Designing a minibinder against methionine–tRNA ligase

The binder covered a patch of short strands and loops on methionine–tRNA ligase. Along one side ran a stretch of arginine, lysine, isoleucine and methionine, offering long side chains for packing and backbone groups for hydrogen bonds. Nearby lay several leucines and a charged loop.

Target sequence: MEEAPVEEKKEEIPTEATYSDFAKLELKVGLVKSAEILEKSEKLLRLTVDFGTEERQVLSGIRKFYSPEDVVGKKFVFVTNLQRRKIMGLESQAMIMAAEDENGIVLLQPEKDITPGSKVC

Starting binder, 90 residues: GVSEEDFKKYEKLVEEAEGDEITLDIGDGIPVLAIDVFEYTLEKMKNGEENVEDMQDNLENLEEHYDKLSDHQRRAVDMMRIIVERKLAQ

A model of the two together, with the target as the first chain:
């Protein structure tokens, strides 16, 4: 009796990326100016983030691990050039970067003080 | 507007989809429950605030995850698609 392997095309083994692949991403430090819990989706925080020359609205599913007071006034790492998507009348204008392990999610911060909008490379 | 018949069909399908906790990955690392999208759309219809572009945005996200949805949720998506098609034909 033969067992055919189930091939799952949605999960691929990572391959080597070129520098050109990495360079497509725009990563910046952002300062969270304000944060609030979204009433219509209790898992989302809405952040107003200062990138120096502009402010952006950022939606993030981090509420299970972070409250508004945990993030306001702090600097984090963001991806600022992902294709934007709208859902439930909302649009996120950047993605906050996080690390994840068995204990949950931890947001990534600059190790030392740095100007909002600084490039991450 | 959405017809009363279409609204009641959609409302029933959303009610049948309750308890099916499927998360959409919308590409920003933001988990969104499919049921929340259905309920958001239902609330907009109930208040007469439906917008075809808003519904298309929501539908697009749901369609991208169609194979992951429960049978009940797929029926709700199918009804959303019908409603959008009817609004566009007006």
């Amino acid at each position: 009796m033969e067992e055919a392997p189930v091939e799952e095309k949605k999960e691929e083994i990572p391959t080597e990326a070129t520098y050109s692949d990495f360079a497509k991403l725009e990563l910046k430090v952002g300062l969270v100016k304000s944060a609030e819990i979204l009433e219509k989706s209790e898992k989302l925080l809405r952040l107003t983030v200062d990138f120096g020359t502009e402010e952006r609205q950022v939606l993030s599913g981090i509420r299970k691990f972070y409250s508004p007071e945990d993030v306001v006034g702090k600097k984090f790492v963001f991806v600022t050039n992902l294709q934007r998507r709208k859902i439930m009348g909302l649009e996120s204008q950047a993605m906050i970067m996080a690390a994840e392990d068995e204990n949950g999610i931890v947001l990534l911060q600059p190790e030392k003080d740095i100007t909002p909008g600084s490039k991450v490379c | 507007g959405v017809s009363e018949e279409d609204f009641k069909k959609y409302e029933k399908l959303v009610e049948e989809a309750e308890g099916d906790e499927i998360t959409l990955d919308i590409g920003d690392g933001i988990p969104v429950l499919a049921i929340d999208v259905f309920e958001y759309t239902l609330e907009k219809m109930k208040n007469g605030e439906e917008n075809v572009e808003d519904m298309q945005d929501n539908l697009e996200n749901l369609e991208e995850h169609y194979d992951k949805l429960s049978d009940h949720q797929r029926r709700a998506v199918d009804m959303m698609r019908i409603i959008v098609e009817r609004k566009l034909a007006q």

All structures and outcomes were computed rather than measured, with the effect of each change judged from a predicted interface. Each variant was made from, and compared with, the best design so far, called the incumbent. Mutations always refer to the binder.

The first variant combined I26L, D54L and N61D. Binder I26 had packed on target I87, and D54 had hydrogen-bonded to the backbone of target G89. Binder N61 had touched target I87 and bonded to R85 and the K86 backbone. The variant scored far below the starting design and was dropped. It could not be placed reliably on the target, so no contacts were available to explain the loss.

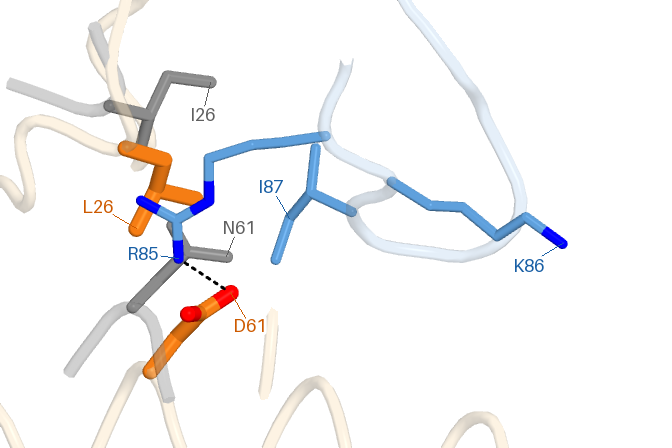
N61D and I26L near target R85, K86 and I87, with old side chains in gray, new ones in orange and target residues in blue. Each close-up shows one of several predicted models, with close polar atoms joined by dashes; the description keeps to bonds found in a majority of the models.

Next came E43Q, D54T and D57L, at residues that had, respectively, grazed target K40, bonded to the G89 backbone and packed on K86. This set scored below the incumbent. Binder L57 still packed on target K86, but T54 only brushed G89 and Q43 had no stable partner. Losing the hydrogen bond, or removing three negative charges beside a lysine-rich surface, may have been responsible.

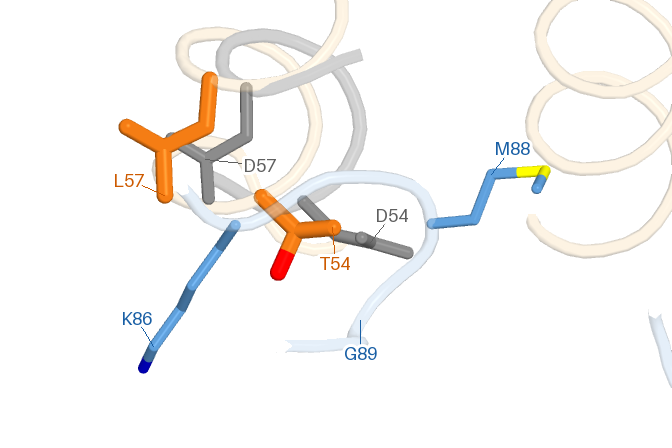
D57L and D54T beside target K86, M88 and G89.

The third variant carried L24Y, I26R and D28L. Binder L24 had grazed target I87, I26 had packed on it, and D28 had lightly touched target L82, Q83, S92 and M95. It scored about level with the incumbent and was not kept. The binder shifted, bringing Y24 and R26 to target E100 and I105, and L28 onto M95. New interactions, including a salt bridge from R26 to target E100, perhaps offset the packing that binder I30 lost on target L44 and L59.

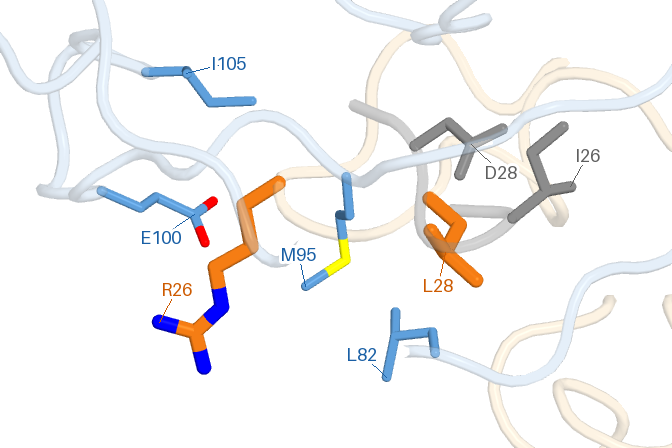
I26R and D28L with target L82, M95, E100 and I105, the old binder laid onto the new pose.

D28N was then paired with P31V, changing the loosely engaged loop aspartate and a strand proline that had rested on target G61. The pair scored above the starting design and became the incumbent. Binder N28 packed on target L82 and hydrogen-bonded to the Q83 backbone, while V31 met target K43. Binder I30 and V32 gained packing on target S92 and M88, respectively. Asparagine can donate a side-chain hydrogen bond where aspartate cannot, and valine generally suits a strand better than proline, so either mutation could have helped.

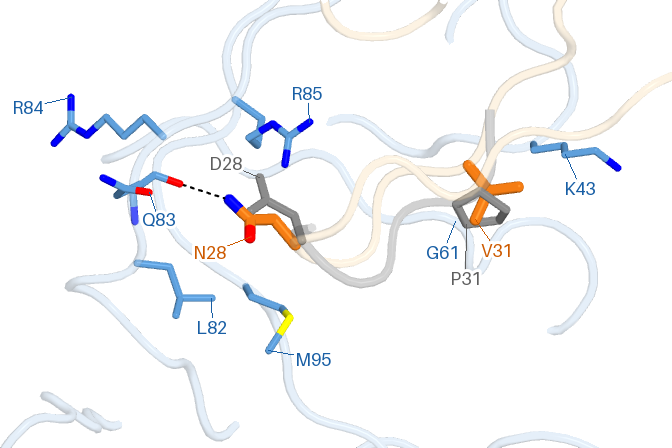
D28N and P31V among target K43, G61, L82, Q83 and R85.

The fifth variant introduced L33S, V52I and N61Y. Binder L33 had packed on target E42 and K43, V52 had no lasting contact, and N61 had engaged target R85, K86 and I87. It scored above the incumbent, and all three mutations were carried forward. Binder Y61 kept the bond to the target K86 backbone and packed on both K86 and I87, whereas S33 only skimmed K43 and I52 stayed out of contact. The broad tyrosine ring was a plausible source of the gain, though it was not tested alone.

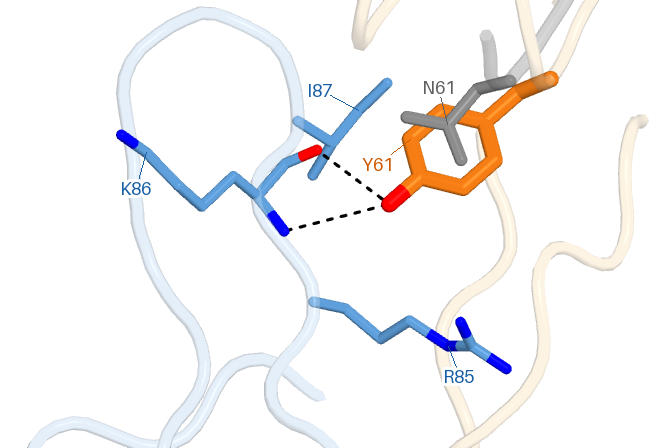
N61Y beside target R85, K86 and I87.

N28D and V32A followed. In the incumbent, N28 had packed on target L82, R85 and M95 and bonded to the Q83 backbone, while V32 had touched target L44 and M88. The result scored far below the incumbent. In a shifted pose, D28 merely grazed target M95, A32 retained only L44, and the backbone bonds from binder I26 and G29 were gone. Both the lost amide and the smaller hydrophobic side chain may have loosened this region.

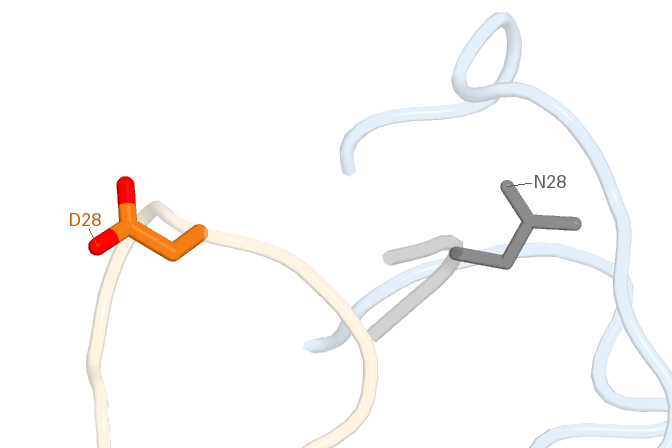
N28D, with the old binder laid onto the new pose.

The seventh variant combined S33L, M45I and Y61N. Binder S33 had skimmed target K43, M45 had no regular partner, and Y61 had lain on target K86 and I87. It scored below the incumbent. Binder N61 bonded to target R85 again but did not pack on K86, L33 just reached E42, and I45 made no stable contact. Binder N28 also lost its hold on target L82 and Q83, suggesting that the cost extended beyond the mutated sites.

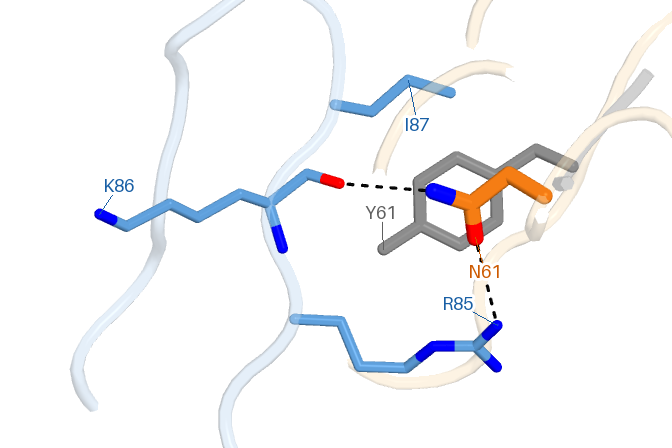
Y61N beside target R85, K86 and I87.

N28G, V32I and Y61F altered the asparagine bonded to target Q83, the valine on target L44 and M88, and the tyrosine on target K86 and I87. Together they scored far below the incumbent. Binder G28 scarcely reached target M95, I32 packed only on M88, and F61 packed on R85 and I87 without bonding to K86. Two hydrogen bonds to the target backbone thus vanished with the amide and hydroxyl groups, a likely part of the penalty.

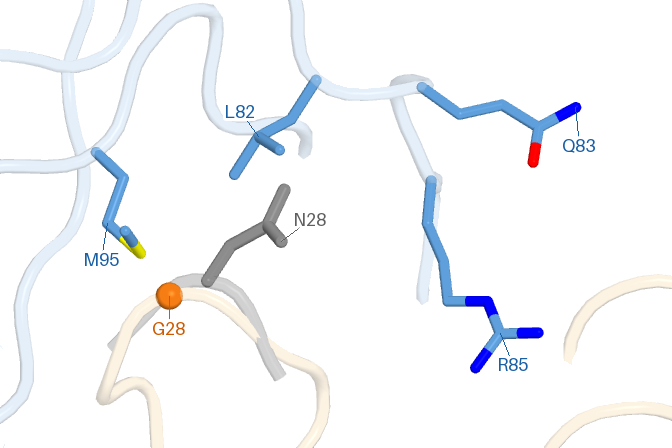
N28G near target L82, Q83, R85 and M95.

The ninth variant carried E21K, S33L and N58D. Binder E21 had lacked a stable contact, S33 had skimmed target K43, and N58 had bonded to the target M88 backbone. Scoring above the incumbent, it took its place. Binder K21 lightly touched target E42, L33 packed on E42 and K43, and D58 kept the M88 bond. Binder D36 gained a bond to the target E42 backbone, although bonds to target G89 were lost. Closer engagement of the charged loop may have helped, as may an acidic D58 near the target's basic strand.

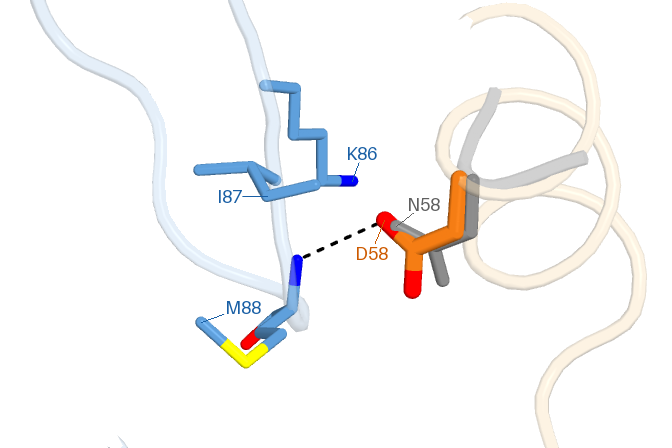
N58D beside target K86, I87 and M88.

V31P, I52V and Y61N restored three starting residues. Binder V31 had lightly touched target K43, L44 and G61, I52 had no steady partner, and Y61 had spanned target R85, K86 and I87. This variant scored far below the new incumbent. Binder P31 packed on target K43 and G61, and N61 made its earlier hydrogen bonds, but binder N28 and I30 came off target R85, and V32 came off L44. Loss of the ring, or proline's constraint on the strand, probably disturbed the surrounding packing.

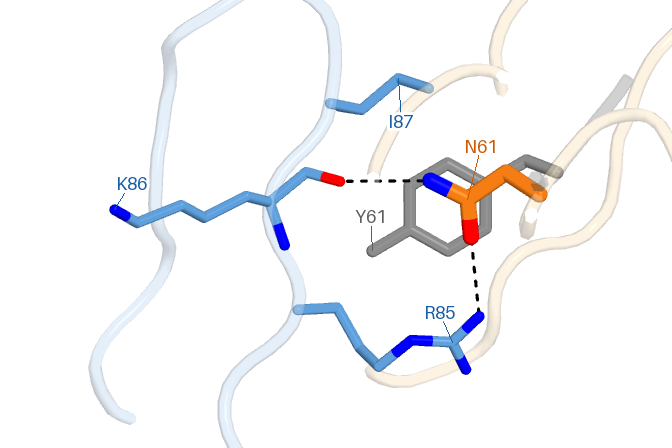
Y61N with target R85, K86 and I87.

Another set of reversions, N28D, D58N and Y61N, changed the residues bonded to the target backbone at Q83, M88 and K86. It too scored far below the incumbent. Binder N58 and N61 preserved their backbone bonds, but D28 lost target L82 and Q83, and N61 packed only on I87. The changes at 28 and 61 seemed the likelier causes, since position 58 kept its contact.

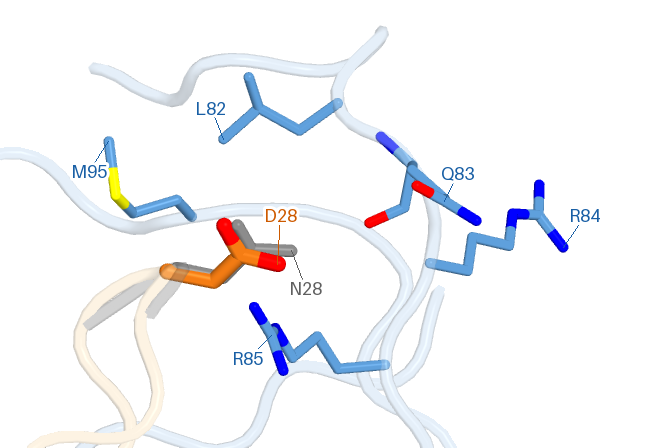
N28D among target L82, Q83, R84, R85 and M95.

The twelfth variant paired I26L with D58V. Binder I26 had packed on target I87 and bonded through its own backbone to R85, while D58 had bonded to the target M88 backbone. The pair scored far below the incumbent, and no trustworthy pose emerged. Valine cannot make a side-chain hydrogen bond, but I26L had also been present in the earlier variant that could not be placed, so isoleucine's branching may have mattered too.

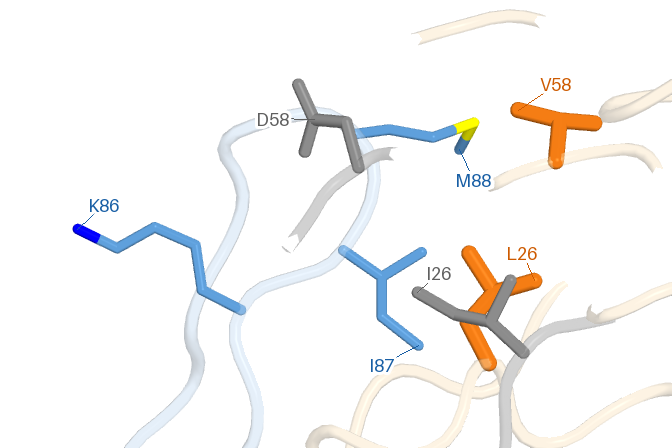
I26L and D58V near target K86, I87 and M88.

G29K, V31A and V37L came next. Binder G29 had shared a backbone hydrogen bond with target G61, V31 had made only glancing contacts, and V37 had packed on target M88. The combination scored far below the incumbent. Binder K29 kept the bond and reached target M95, A31 remained peripheral, and L37 added target I87, yet binder I30 lost target L59 and S92. Glycine allows backbone shapes that other residues resist, so replacing it may have displaced its neighbor.

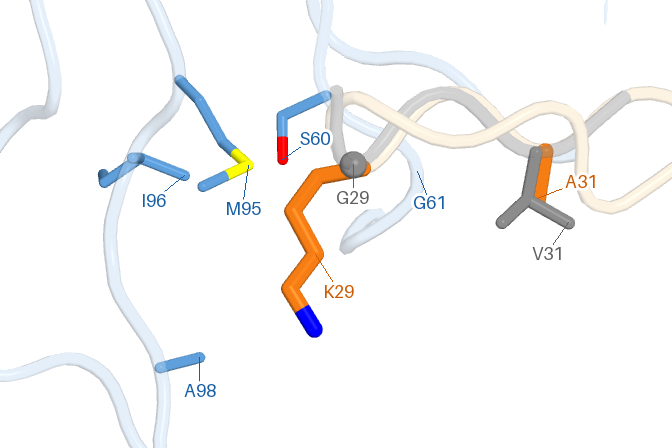
G29K and V31A near target S60, G61, M95, I96 and A98.

The fourteenth variant contained I26R, I30L and D58E. Binder I26 had engaged target R85 and I87, I30 had nestled among target L44, L59, R85 and S92, and D58 had bonded to target M88. It scored far below the incumbent. Binder R26 put a positive charge beside target R85, L30 exchanged L44 for I87, and E58 kept its bond, while Y61 lost its bond to target K86. Repulsion was a plausible contributor, since in the third variant R26 had found target E100 instead.

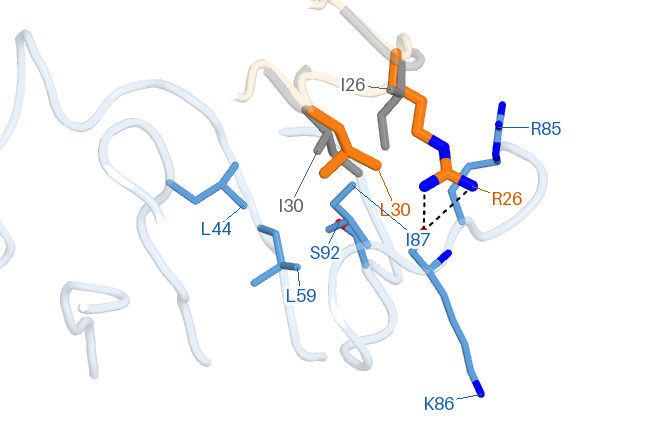
I30L and I26R among target L44, L59, R85, I87 and S92.

N28L, V32I and L33S replaced the asparagine bonded to target Q83, the valine on target L44, and the leucine on target E42 and K43. They scored below the incumbent. Binder L28 packed broadly on target L82, R84, R85, S92 and M95 but lacked the Q83 bond, I32 moved to target I87, and S33 only brushed K43. The added packing apparently did not repay the lost bond and looser contact with the charged loop.

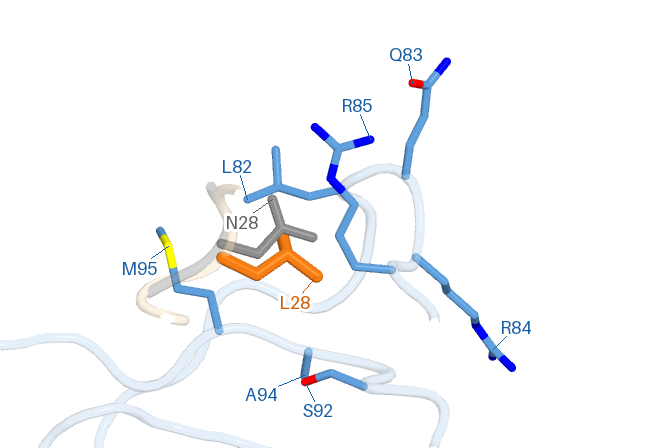
N28L among target L82, Q83, R84, R85, S92 and M95.

The sixteenth variant introduced L33R, D36K and Y61H. Binder L33 had packed on target E42 and K43, D36 had bonded to the E42 backbone despite their like charges, and Y61 had covered target R85 through I87. It scored far below the incumbent. Binder R33 formed a salt bridge with target E42, but the pose moved, K36 lost the backbone bond, H61 packed only on target I87, and binder E43 lost its salt bridge to target K40. Matching one charge seemingly could not compensate for these losses.

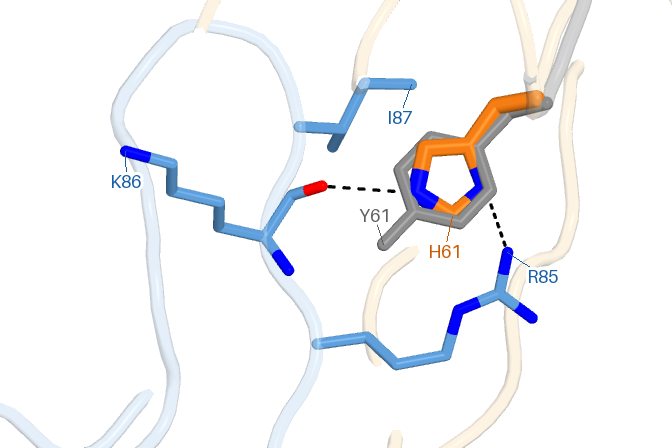
Y61H with target R85, K86 and I87, the old binder laid onto the new pose.

G19K, V31N and M79A changed two residues without stable target contacts and the valine that had grazed target K43, L44 and G61. The variant scored roughly even with the incumbent, which was retained. Binder N31 and T23 packed on target K43, I30 lost target S92, and K19 and A79 remained uninvolved. Position 31 appeared able to accept a polar side chain.

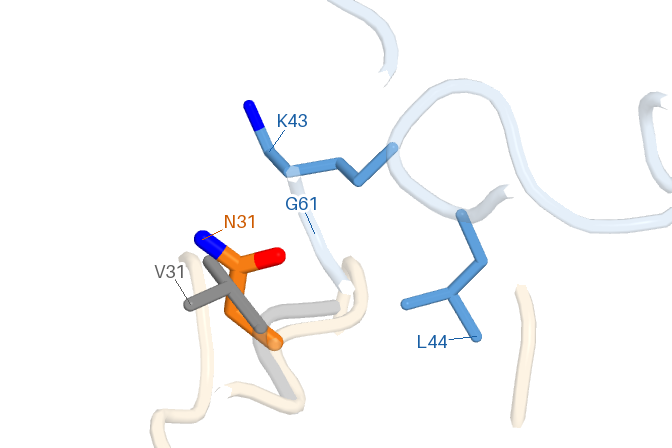
V31N beside target K43, L44 and G61.

I30Y, V31G and L33S all fell in one binder strand. I30 had packed on target L44, L59, R85 and S92, V31 had made light contacts, and L33 had rested on target E42 and K43. This variant scored far below the incumbent. The binder shifted, with Y30 on target L59, I87 and S92, and G31 and S33 hardly engaged. Binder I26 and N28 lost their hydrogen bonds to the target. The ring may have been too bulky for the isoleucine's site, and glycine may have loosened the strand.

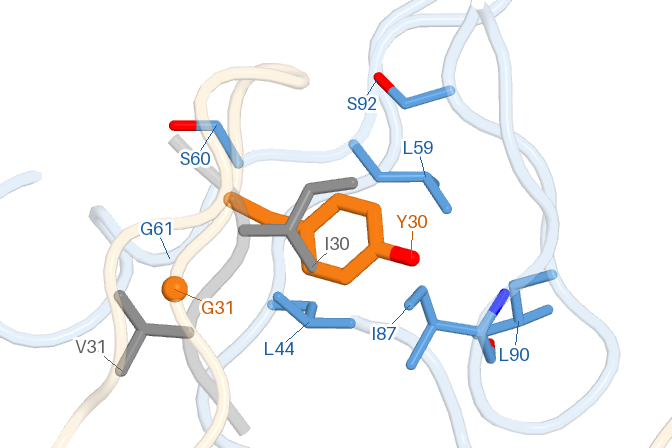
I30Y and V31G among target L44, L59, G61, I87 and S92.

The best design overall was the ninth variant, which differed from the start by E21K, D28N, P31V, V52I, N58D and N61Y. It scored far above the starting design, and its interface was predicted with confidence.

Final sequence: GVSEEDFKKYEKLVEEAEGDKITLDIGNGIVVLAIDVFEYTLEKMKNGEENIEDMQDDLEYLEEHYDKLSDHQRRAVDMMRIIVERKLAQ

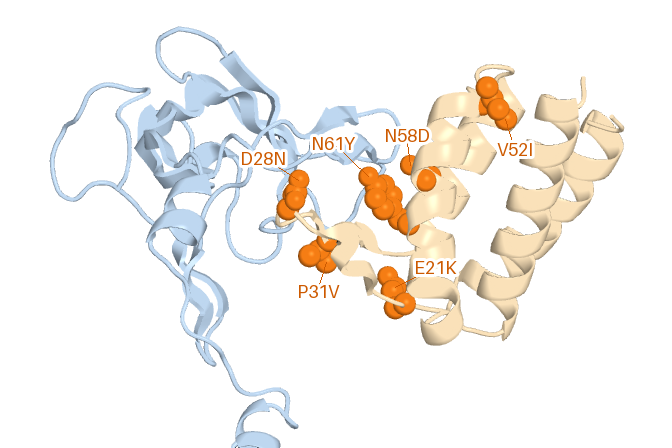
The final complex, with the target in pale blue, the binder in pale orange and side chains that differ from the start as orange spheres.

The predictions favored a binder that combined hydrogen bonds to the target backbone with close packing. Asparagine at binder position 28 did both around target L82, Q83 and R85, as did tyrosine at 61 along target R85 through I87. Binder Y40 and D58 bonded to the backbone of target M88, and binder G29 and D36 to those of target G61 and E42. Medium-sized hydrophobic binder residues filled the space between: I26 on target I87, I30 among L44, L59, R85 and S92, V32 on L44, and V37 on M88. At the target's charged loop, binder L33 supplied packing and E43 a salt bridge, though the evidence for leucine over serine at 33 was mixed.

The predictions disfavored variants that gave up binder N28 or Y61, replaced G29, resized V32, returned proline to 31, or put leucine at 26, tyrosine at 30 or a positive charge against target R85. Because mutations always came in groups, these preferences remained inferences. Taken together, they favored preserving the backbone bonds and the fit around them over adding an isolated salt bridge or more hydrophobic contact.